The target was PhoB (SphR) from Euzebya, a transcriptional regulator of the phosphate regulon, and the sequence used may cover just one of its domains.

Target sequence: MRVLVVDDEPDIRFIIGTSLQRWGYETAEATNAEEAYAICRDDPPDIMLLDVSMPGETGIELLDRLRADDLIPGPTALLSAAFPGQLAGVAADHGVVHLPKPFGLEDLEDLVADLASRVTG

The binder was a nanobody of 125 residues.

Starting sequence: QVQLVESGGGSVQAGGSLRLSCAASGSISSFEAVGWFRQAPGKEREGVAALYIRFGVPYYANSVKGRFTVSLDNAKNTVYLQMNSLKPEDTALYYCAADNKFWIYDPLRLDYDYWGQGTQVTVSA

Structure prediction before any mutation:
């Protein structure tokens, strides 16, 4: 089970990636939307964790572009700051889940396990 | 009961340095995070720096990045805040805090479980 982590902050990618590996997942990383798009096109993961607040193309804009190109790789979660009501509407519109920032390691573990349960072979 | 005691505060001229210490009555490495917070007179308490204990990853408020360094000495059961290039705006009562919850993205939240009494830092122009 391979999880793509898309986040522009190196320490966040390290924390999330290390935790995922410890829980038994393989990981891939992207530092921006362009890298994430290329991975989804060329070497798709099973699950994507997608930060909304990235410089340049946001996670929501990337998700729209992936959907338009039929490149959404599998179960996806949006990671966003602050306003769950705003994100809940956007997440529902895109058929994805959301995890509001800040969140704990236990919240992340539970979310990823739920996403993993949705993966269709 | 966990008790946190700050020390190392004092008066310094702008451009100077101070090192704050935070000692814990229990094992400090058992927490998920230790943070430094400050409150200037008439202002609200704000986060300054934190250390994610499990990962050894520091986090800094933008106002102190490049000037302040948070670190842990496990042998002494002490967290330090090294403050360099101090400015008058850094004048505040500085608190150490420890938290049992690991919060990704926002370790400078004000709802830490345990708090010290604070140590005063005064920076003269």
């Amino acid at each position: 089970m391979r999880v793509l982590v898309v986040d522009d902050e190196p320490d966040i990618r390290f924390i999330i990636g290390t935790s995922l590996q410890r829980w038994g997942y393989e990981t891939a990383e992207a530092t921006n939307a362009e890298e994430a798009y290329a991975i989804c096109r060329d070497d798709p993961p099973d699950i994507m964790l997608l930060d909304v607040s990235m410089p340049g193309e946001t996670g929501i804009e990337l998700l729209d572009r992936l959907r338009a190109d039929d490149l959404i790789p599998g179960p996806t979660a949006l990671l966003s700051a602050a306003f769950p009501g705003q994100l809940a509407g956007v997440a529902a519109d895109h058929g994805v889940v959301h995890l509001p920032k800040p969140f704990g390691l236990e919240d992340l573990e539970d979310l990823v396990a739920d996403l993993a349960s949705r993966v269709t072979g | 009961q966990v008790q946190l005691v700050e020390s190392g505060g004092g008066s310094v001229q702008a451009g100077g340095s101070l090192r704050l210490s935070c000692a814990a009555s229990g094992s400090i490495s058992s927490f998920e995070a230790v943070g430094w917070f400050r409150q200037a007179p008439g202002k609200e308490r704000e986060g300054v720096a934190a250390l994610y204990i499990r990962f050894g990853v520091p986090y800094y408020a933008n106002s102190v990045k490049g000037r302040f360094t948070v670190s842990l000495d496990n042998a002494k059961n002490t967290v330090y805040l090294q403050m360099n290039s101090l400015k008058p705006e850094d004048t505040a009562l500085y608190y150490c805090a420890a938290d049992n919850k690991f919060w990704i993205y926002d370790p400078l939240r004000l709802d830490y479980d345990y708090w010290g009494q604070g140590t005063q830092v005064t920076v003269s122009a």

Residues are numbered sequentially along each chain, with no antibody numbering scheme. All structures and all changes in binding described here were computed, and none was confirmed by measurement.

The site on the target combined a helical face, including Asp11, Ile12, Phe14, Ile15, Ile16, Thr18 and Arg22, with a loop from Lys101 to Gly104 and the helical Leu105 just after it. Asp7, on a strand, and Glu9, in a loop, added acidic groups. In the starting design, the binder's CDR2 met the helical face through Tyr52, Phe55 and Val57, while its Arg54 lay near the like charge of target Arg22. CDR3 residues 102 to 106 spanned the helix and the loop. Each design was built on the best one so far, called the working design, and compared with it.

F55E was predicted to be unfavorable for binding. The binder's Phe55, in CDR2, had rested against target Phe14, Ile15, Thr18 and Leu105, whereas the glutamate variant could not be placed reliably on the target. A carboxylate is costly to bury against a mostly nonpolar patch, which may explain the result. The starting sequence remained the working design.

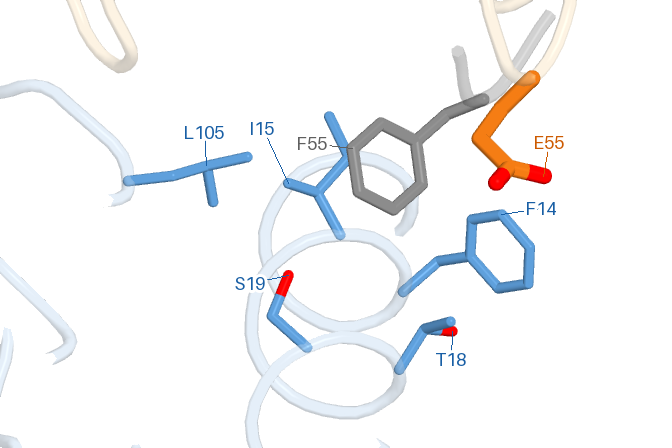
F55E, laid onto the earlier design's pose, with the old side chain in gray, the new one in orange, and target residues including Phe14, Ile15, Thr18 and Leu105 in blue. The close-ups each come from a single predicted structure, whose polar contacts are dashed; only those that persist from model to model count as bonds in the text.

With F102L, affinity for the target was expected to increase. The binder's Phe102, in CDR3, had leaned on target Ile15 and Leu105, while leucine only grazed target Phe103, Gly104 and Leu105. Lighter contact does not by itself explain a gain, though the smaller side chain may have let CDR3 settle more easily beside the target's loop. F102L entered the working design.

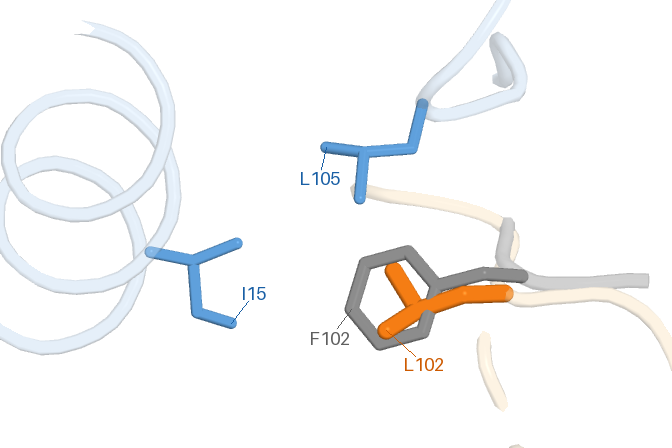
F102L beside target Ile15 and Leu105.

The predicted affinity of V57F was compromised. At this CDR2 position, valine and phenylalanine both lay against target Asp11, Phe14 and Ile15, and elsewhere the binder's Trp103 picked up target Gly104. These contacts gave no clear reason for the decline. Val57 stayed in the working design.

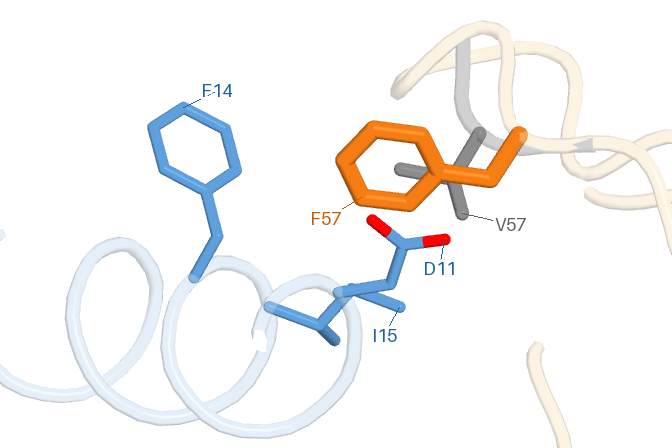
V57F with target Asp11, Phe14 and Ile15.

For I104L, modelled binding to the target was higher. The binder's Ile104, in CDR3, had touched target Ile15, Phe103 and Leu105 and formed a backbone-to-backbone hydrogen bond with that Phe103. Leucine preserved the bond and the contacts with Ile15 and Phe103, but reached target Ile16 in place of Leu105, which the binder's Leu102 now met more fully. Leucine branches one carbon farther from the backbone than isoleucine, and that shape probably suited the hydrophobic space between helix and loop. I104L was carried forward alongside F102L.

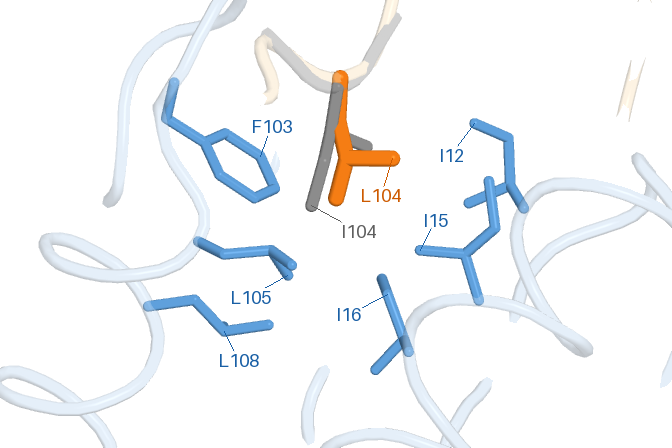
I104L among target Ile12, Ile15, Ile16, Phe103, Leu105 and Leu108.

L102F, which restored the original CDR3 residue, was computed to be unfavorable for binding. In the working design, the binder's Leu102 both nestled against target Leu105 and shared a backbone hydrogen bond with it. Phenylalanine touched target Ile15 and Leu105 but lacked that bond, suggesting that the ring kept the two backbones from pairing. Leucine had now been preferred with either isoleucine or leucine at binder position 104, and it was retained.

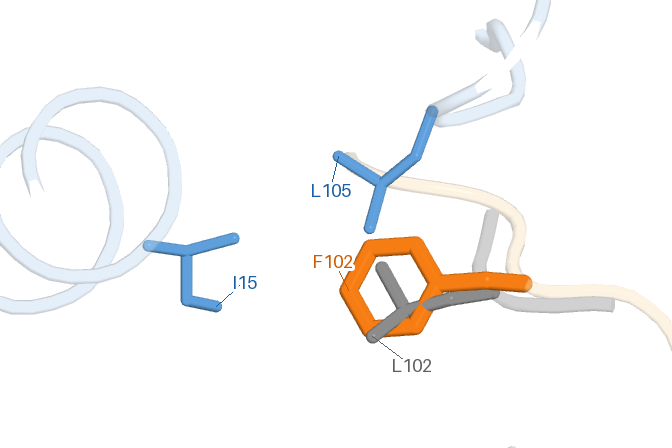
L102F next to target Ile15 and Leu105.

With F55N+R109Y, affinity was predicted to decrease sharply. The binder's Phe55 had covered the patch around target Phe14 and Ile15, while Arg109, in CDR3, had only brushed target Pro102. The variant yielded no trustworthy binding geometry, so its contacts could not be read. Losing the ring to a small polar amide was a plausible cause, in line with F55E, but the effect of R109Y could not be separated out. Neither substitution was kept.

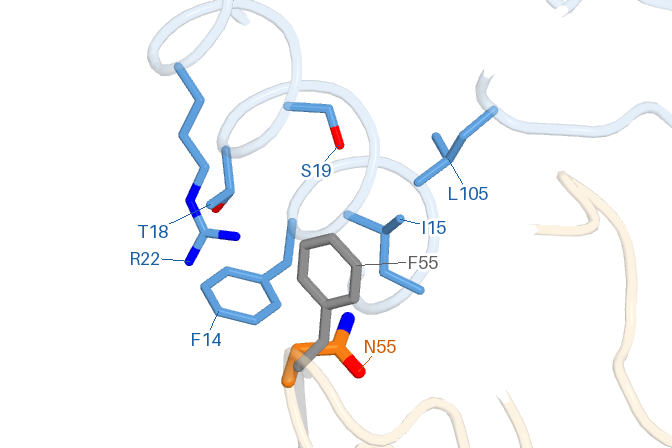
F55N, laid onto the earlier design's pose, near target Phe14, Ile15, Thr18, Arg22 and Leu105.

The modelled affinity of F55Y+L102W was essentially unaltered. The binder's Tyr55 still lay against target Phe14 and Thr18 and gained a hydrogen bond to Arg22, but gave up Ile15 and Leu105. Trp102 lost the backbone bond to target Leu105 and only skimmed that residue, Ile15, Phe103 and Gly104. Elsewhere in the binder, Tyr52 reached target Leu105 and Leu104 let go of target Ile16. Gains and losses may have cancelled, so neither substitution could be called neutral alone. The working design was unchanged.

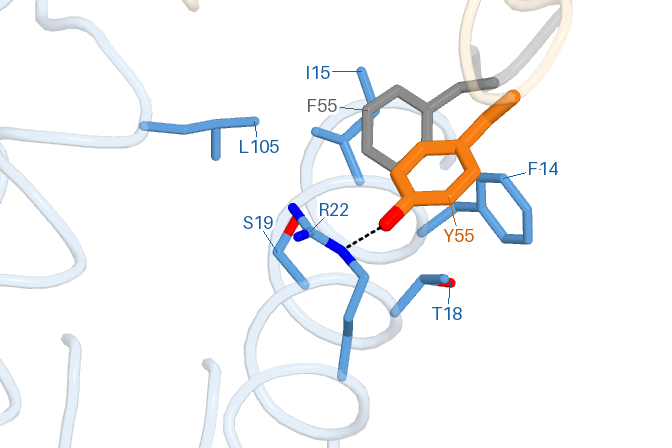
F55Y with target Phe14, Ile15, Thr18, Arg22 and Leu105.

For L104F+Y105H, computed binding was much lower. The binder's Leu104 had fitted against target Ile15, Ile16 and Phe103, and its CDR3 neighbor Tyr105 had hydrogen-bonded to target Asp7 while lying along Ile12, Lys101 and Phe103. With both replaced, the prediction settled on no dependable arrangement. Phenylalanine may have been too bulky for the first position, and histidine too short and polar for the second, but either could have been responsible. The pair was discarded.

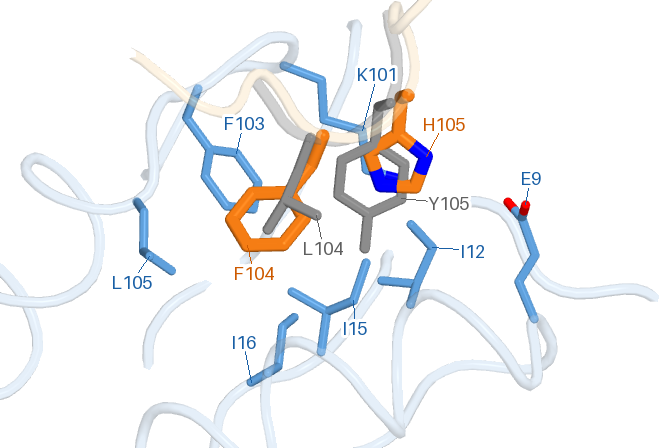
L104F+Y105H among target Glu9, Ile12, Ile15, Ile16, Lys101, Phe103 and Leu105.

D106Q was predicted to be about neutral for binding. At this CDR3 position, aspartate and glutamine each rested on target Pro102. Proline offers no charge to pair with, so the binder's carboxylate was probably contributing little that the amide could not. The working design kept Asp106.

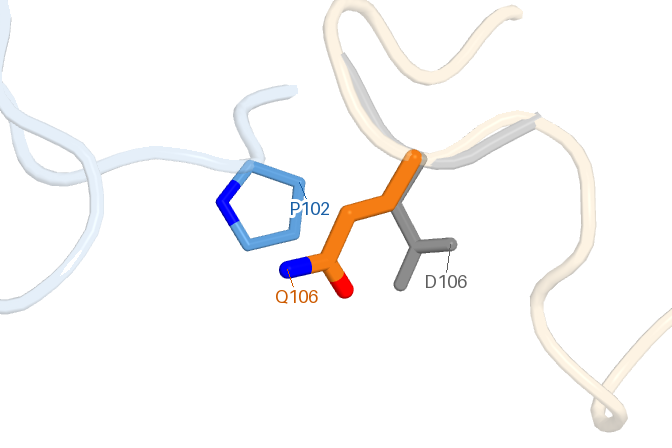
D106Q beside target Pro102.

With Y105R, affinity was expected to fall steeply. The binder lost the tyrosine that had bonded to target Asp7 and lain against Ile12, Lys101 and Phe103, and no credible complex emerged with arginine. A positive charge might seem well suited to the target's Asp7 and Glu9, but a flexible, charged side chain probably could not replace a flat ring with a hydroxyl at its tip, particularly beside target Lys101. This design showed that changing Tyr105 alone was enough to cause a large predicted loss, and tyrosine was retained.

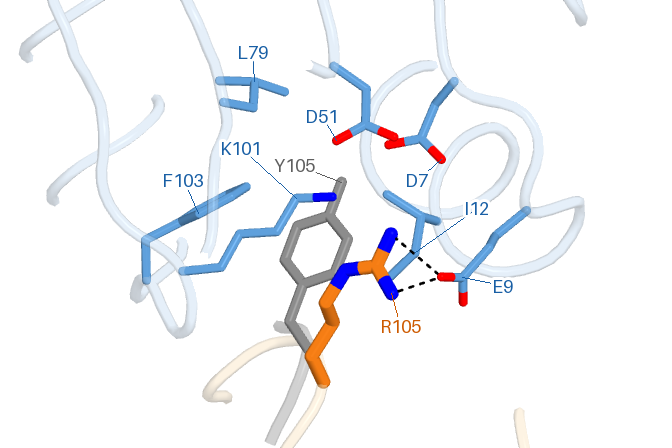
Y105R surrounded by target Asp7, Glu9, Ile12, Asp51, Leu79, Lys101 and Phe103.

The predicted affinity of F55W+Y105I was severely compromised. The pair altered both the CDR2 ring over target Phe14 and Ile15 and the CDR3 tyrosine bonded to target Asp7, and the position of the binder became uncertain. Isoleucine has neither a ring nor a hydroxyl, so the change at 105 could have been sufficient, leaving the tolerance for tryptophan at 55 unknown. Neither was adopted.

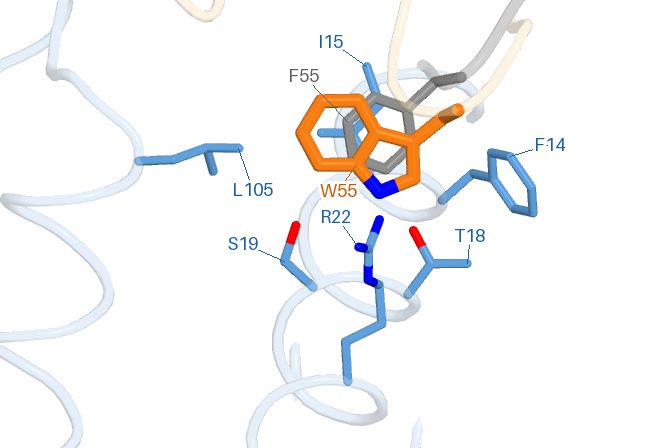
F55W near target Phe14, Ile15, Thr18, Arg22 and Leu105.

For Y52F, modelled binding was lower. This CDR2 residue touched target Ile15 as either tyrosine or phenylalanine, so the contacts did not account for the loss. The hydroxyl may have helped with solvation or with the shape of the binder's own loops. Tyr52 stayed.

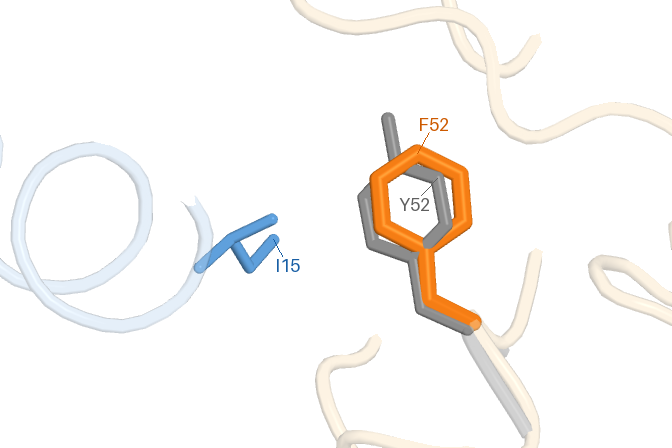
Y52F against target Ile15.

V57F+D106Y was computed to be favorable for binding. The binder's Phe57 met target Asp11, Phe14 and Ile15, as valine had, and Tyr106 took over the contact with target Pro102. Elsewhere, the binder's Leu102 gained target Ile15, while Phe55 lost target Leu105. Aromatic rings often stack well on proline, which makes Tyr106 an appealing explanation. However, D106Y was never tried alone, and the earlier predicted loss with V57F came before I104L was present, so the gain could be assigned only to the pair. Both joined F102L and I104L in the working design.

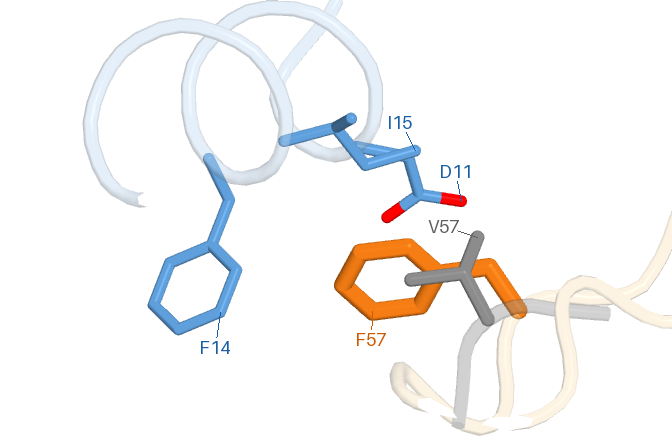
V57F alongside target Asp11, Phe14 and Ile15.

With L104M, affinity was predicted to drop substantially. The binder's Leu104 by now touched target Ile12 as well as Ile15, Ile16 and Phe103. Methionine kept all of these partners and the backbone bond to Phe103, although the binder's Leu102 lost target Ile15. So small a change in contacts hardly explained so large a decline. An unbranched, flexible chain may have filled the space less snugly and cost more to hold in place. Leu104 was kept.

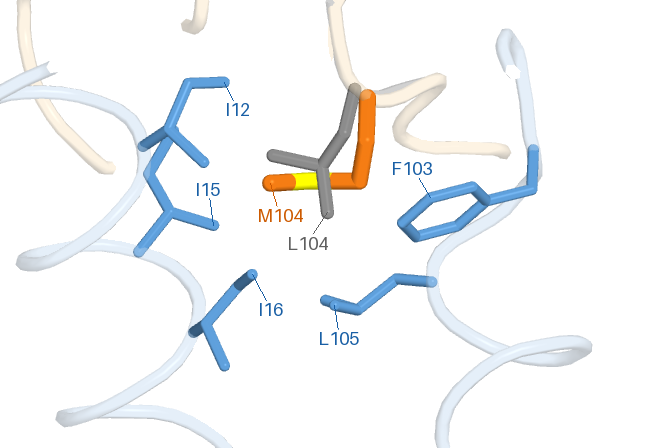
L104M among target Ile12, Ile15, Ile16, Phe103 and Leu105.

The computed affinity of L104F+Y105L was heavily compromised. The pair removed the binder's leucine from between the target's helix and loop, along with the tyrosine that bonded to target Asp7 and also touched Glu9, Ile12, Lys101 and Phe103. No reliable model of the complex resulted. Leucine at 105 was hydrophobic but could not supply the hydrogen bond, and phenylalanine may have crowded position 104, though their effects were not separable. The working design stood.

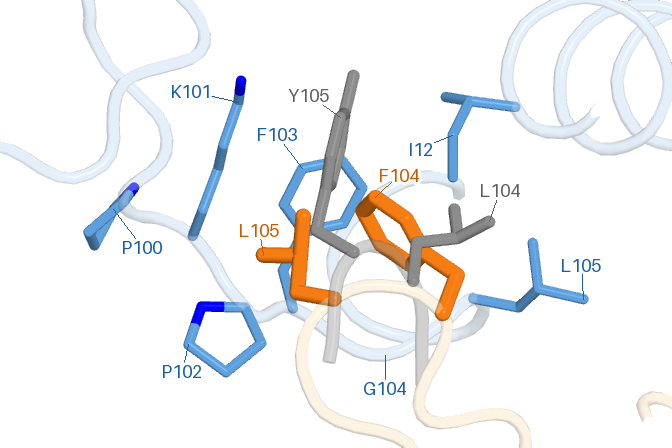
L104F+Y105L, laid onto the earlier design's pose, with target Ile12 and the stretch from Pro100 to Leu105.

The best design overall was V57F+F102L+I104L+D106Y. It was predicted to bind far better than the starting nanobody, and its interface was modelled with confidence.

Final sequence: QVQLVESGGGSVQAGGSLRLSCAASGSISSFEAVGWFRQAPGKEREGVAALYIRFGFPYYANSVKGRFTVSLDNAKNTVYLQMNSLKPEDTALYYCAADNKLWLYYPLRLDYDYWGQGTQVTVSA

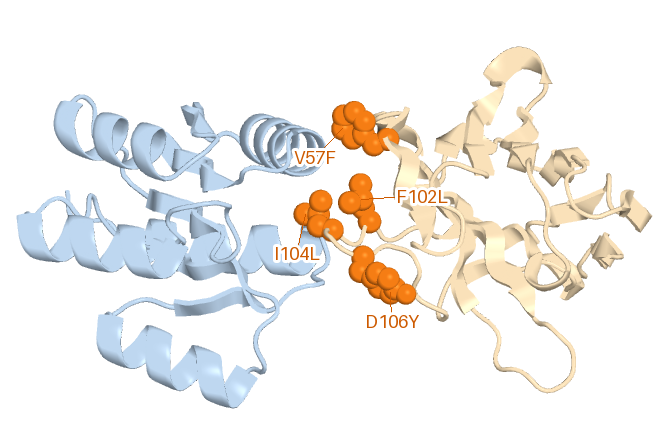
The final complex, with the target in pale blue, the binder in pale orange and the side chains that differ from the start as orange spheres.

Taken together, the predictions favored a binder that covered the hydrophobic face around target Ile15 and paired its CDR3 backbone with target Phe103 and Leu105. At binder position 104 they favored leucine, ahead of isoleucine and well ahead of methionine. At 105 they favored tyrosine, with its ring against target Ile12, Lys101 and Phe103 and a hydrogen bond to Asp7. Every design that replaced it fared far worse, although only arginine was tested alone. At binder position 102, leucine was preferred to phenylalanine, and the backbone bond was absent with either aromatic residue tried. The binder's Trp103 lay along target Pro102 to Gly104 but was never varied.

In CDR2, the predictions favored tyrosine at 52 and an aromatic ring at 55, where phenylalanine was retained and tyrosine was tolerated in combination with L102W. Phe57 and Tyr106, the latter against target Pro102, were supported only as a pair. The changes they argued against were a negative charge at 55, arginine at 105, methionine at 104, phenylalanine at 102 and loss of the hydroxyl at 52, with asparagine at 55 and phenylalanine at 104 also suspect from the paired designs.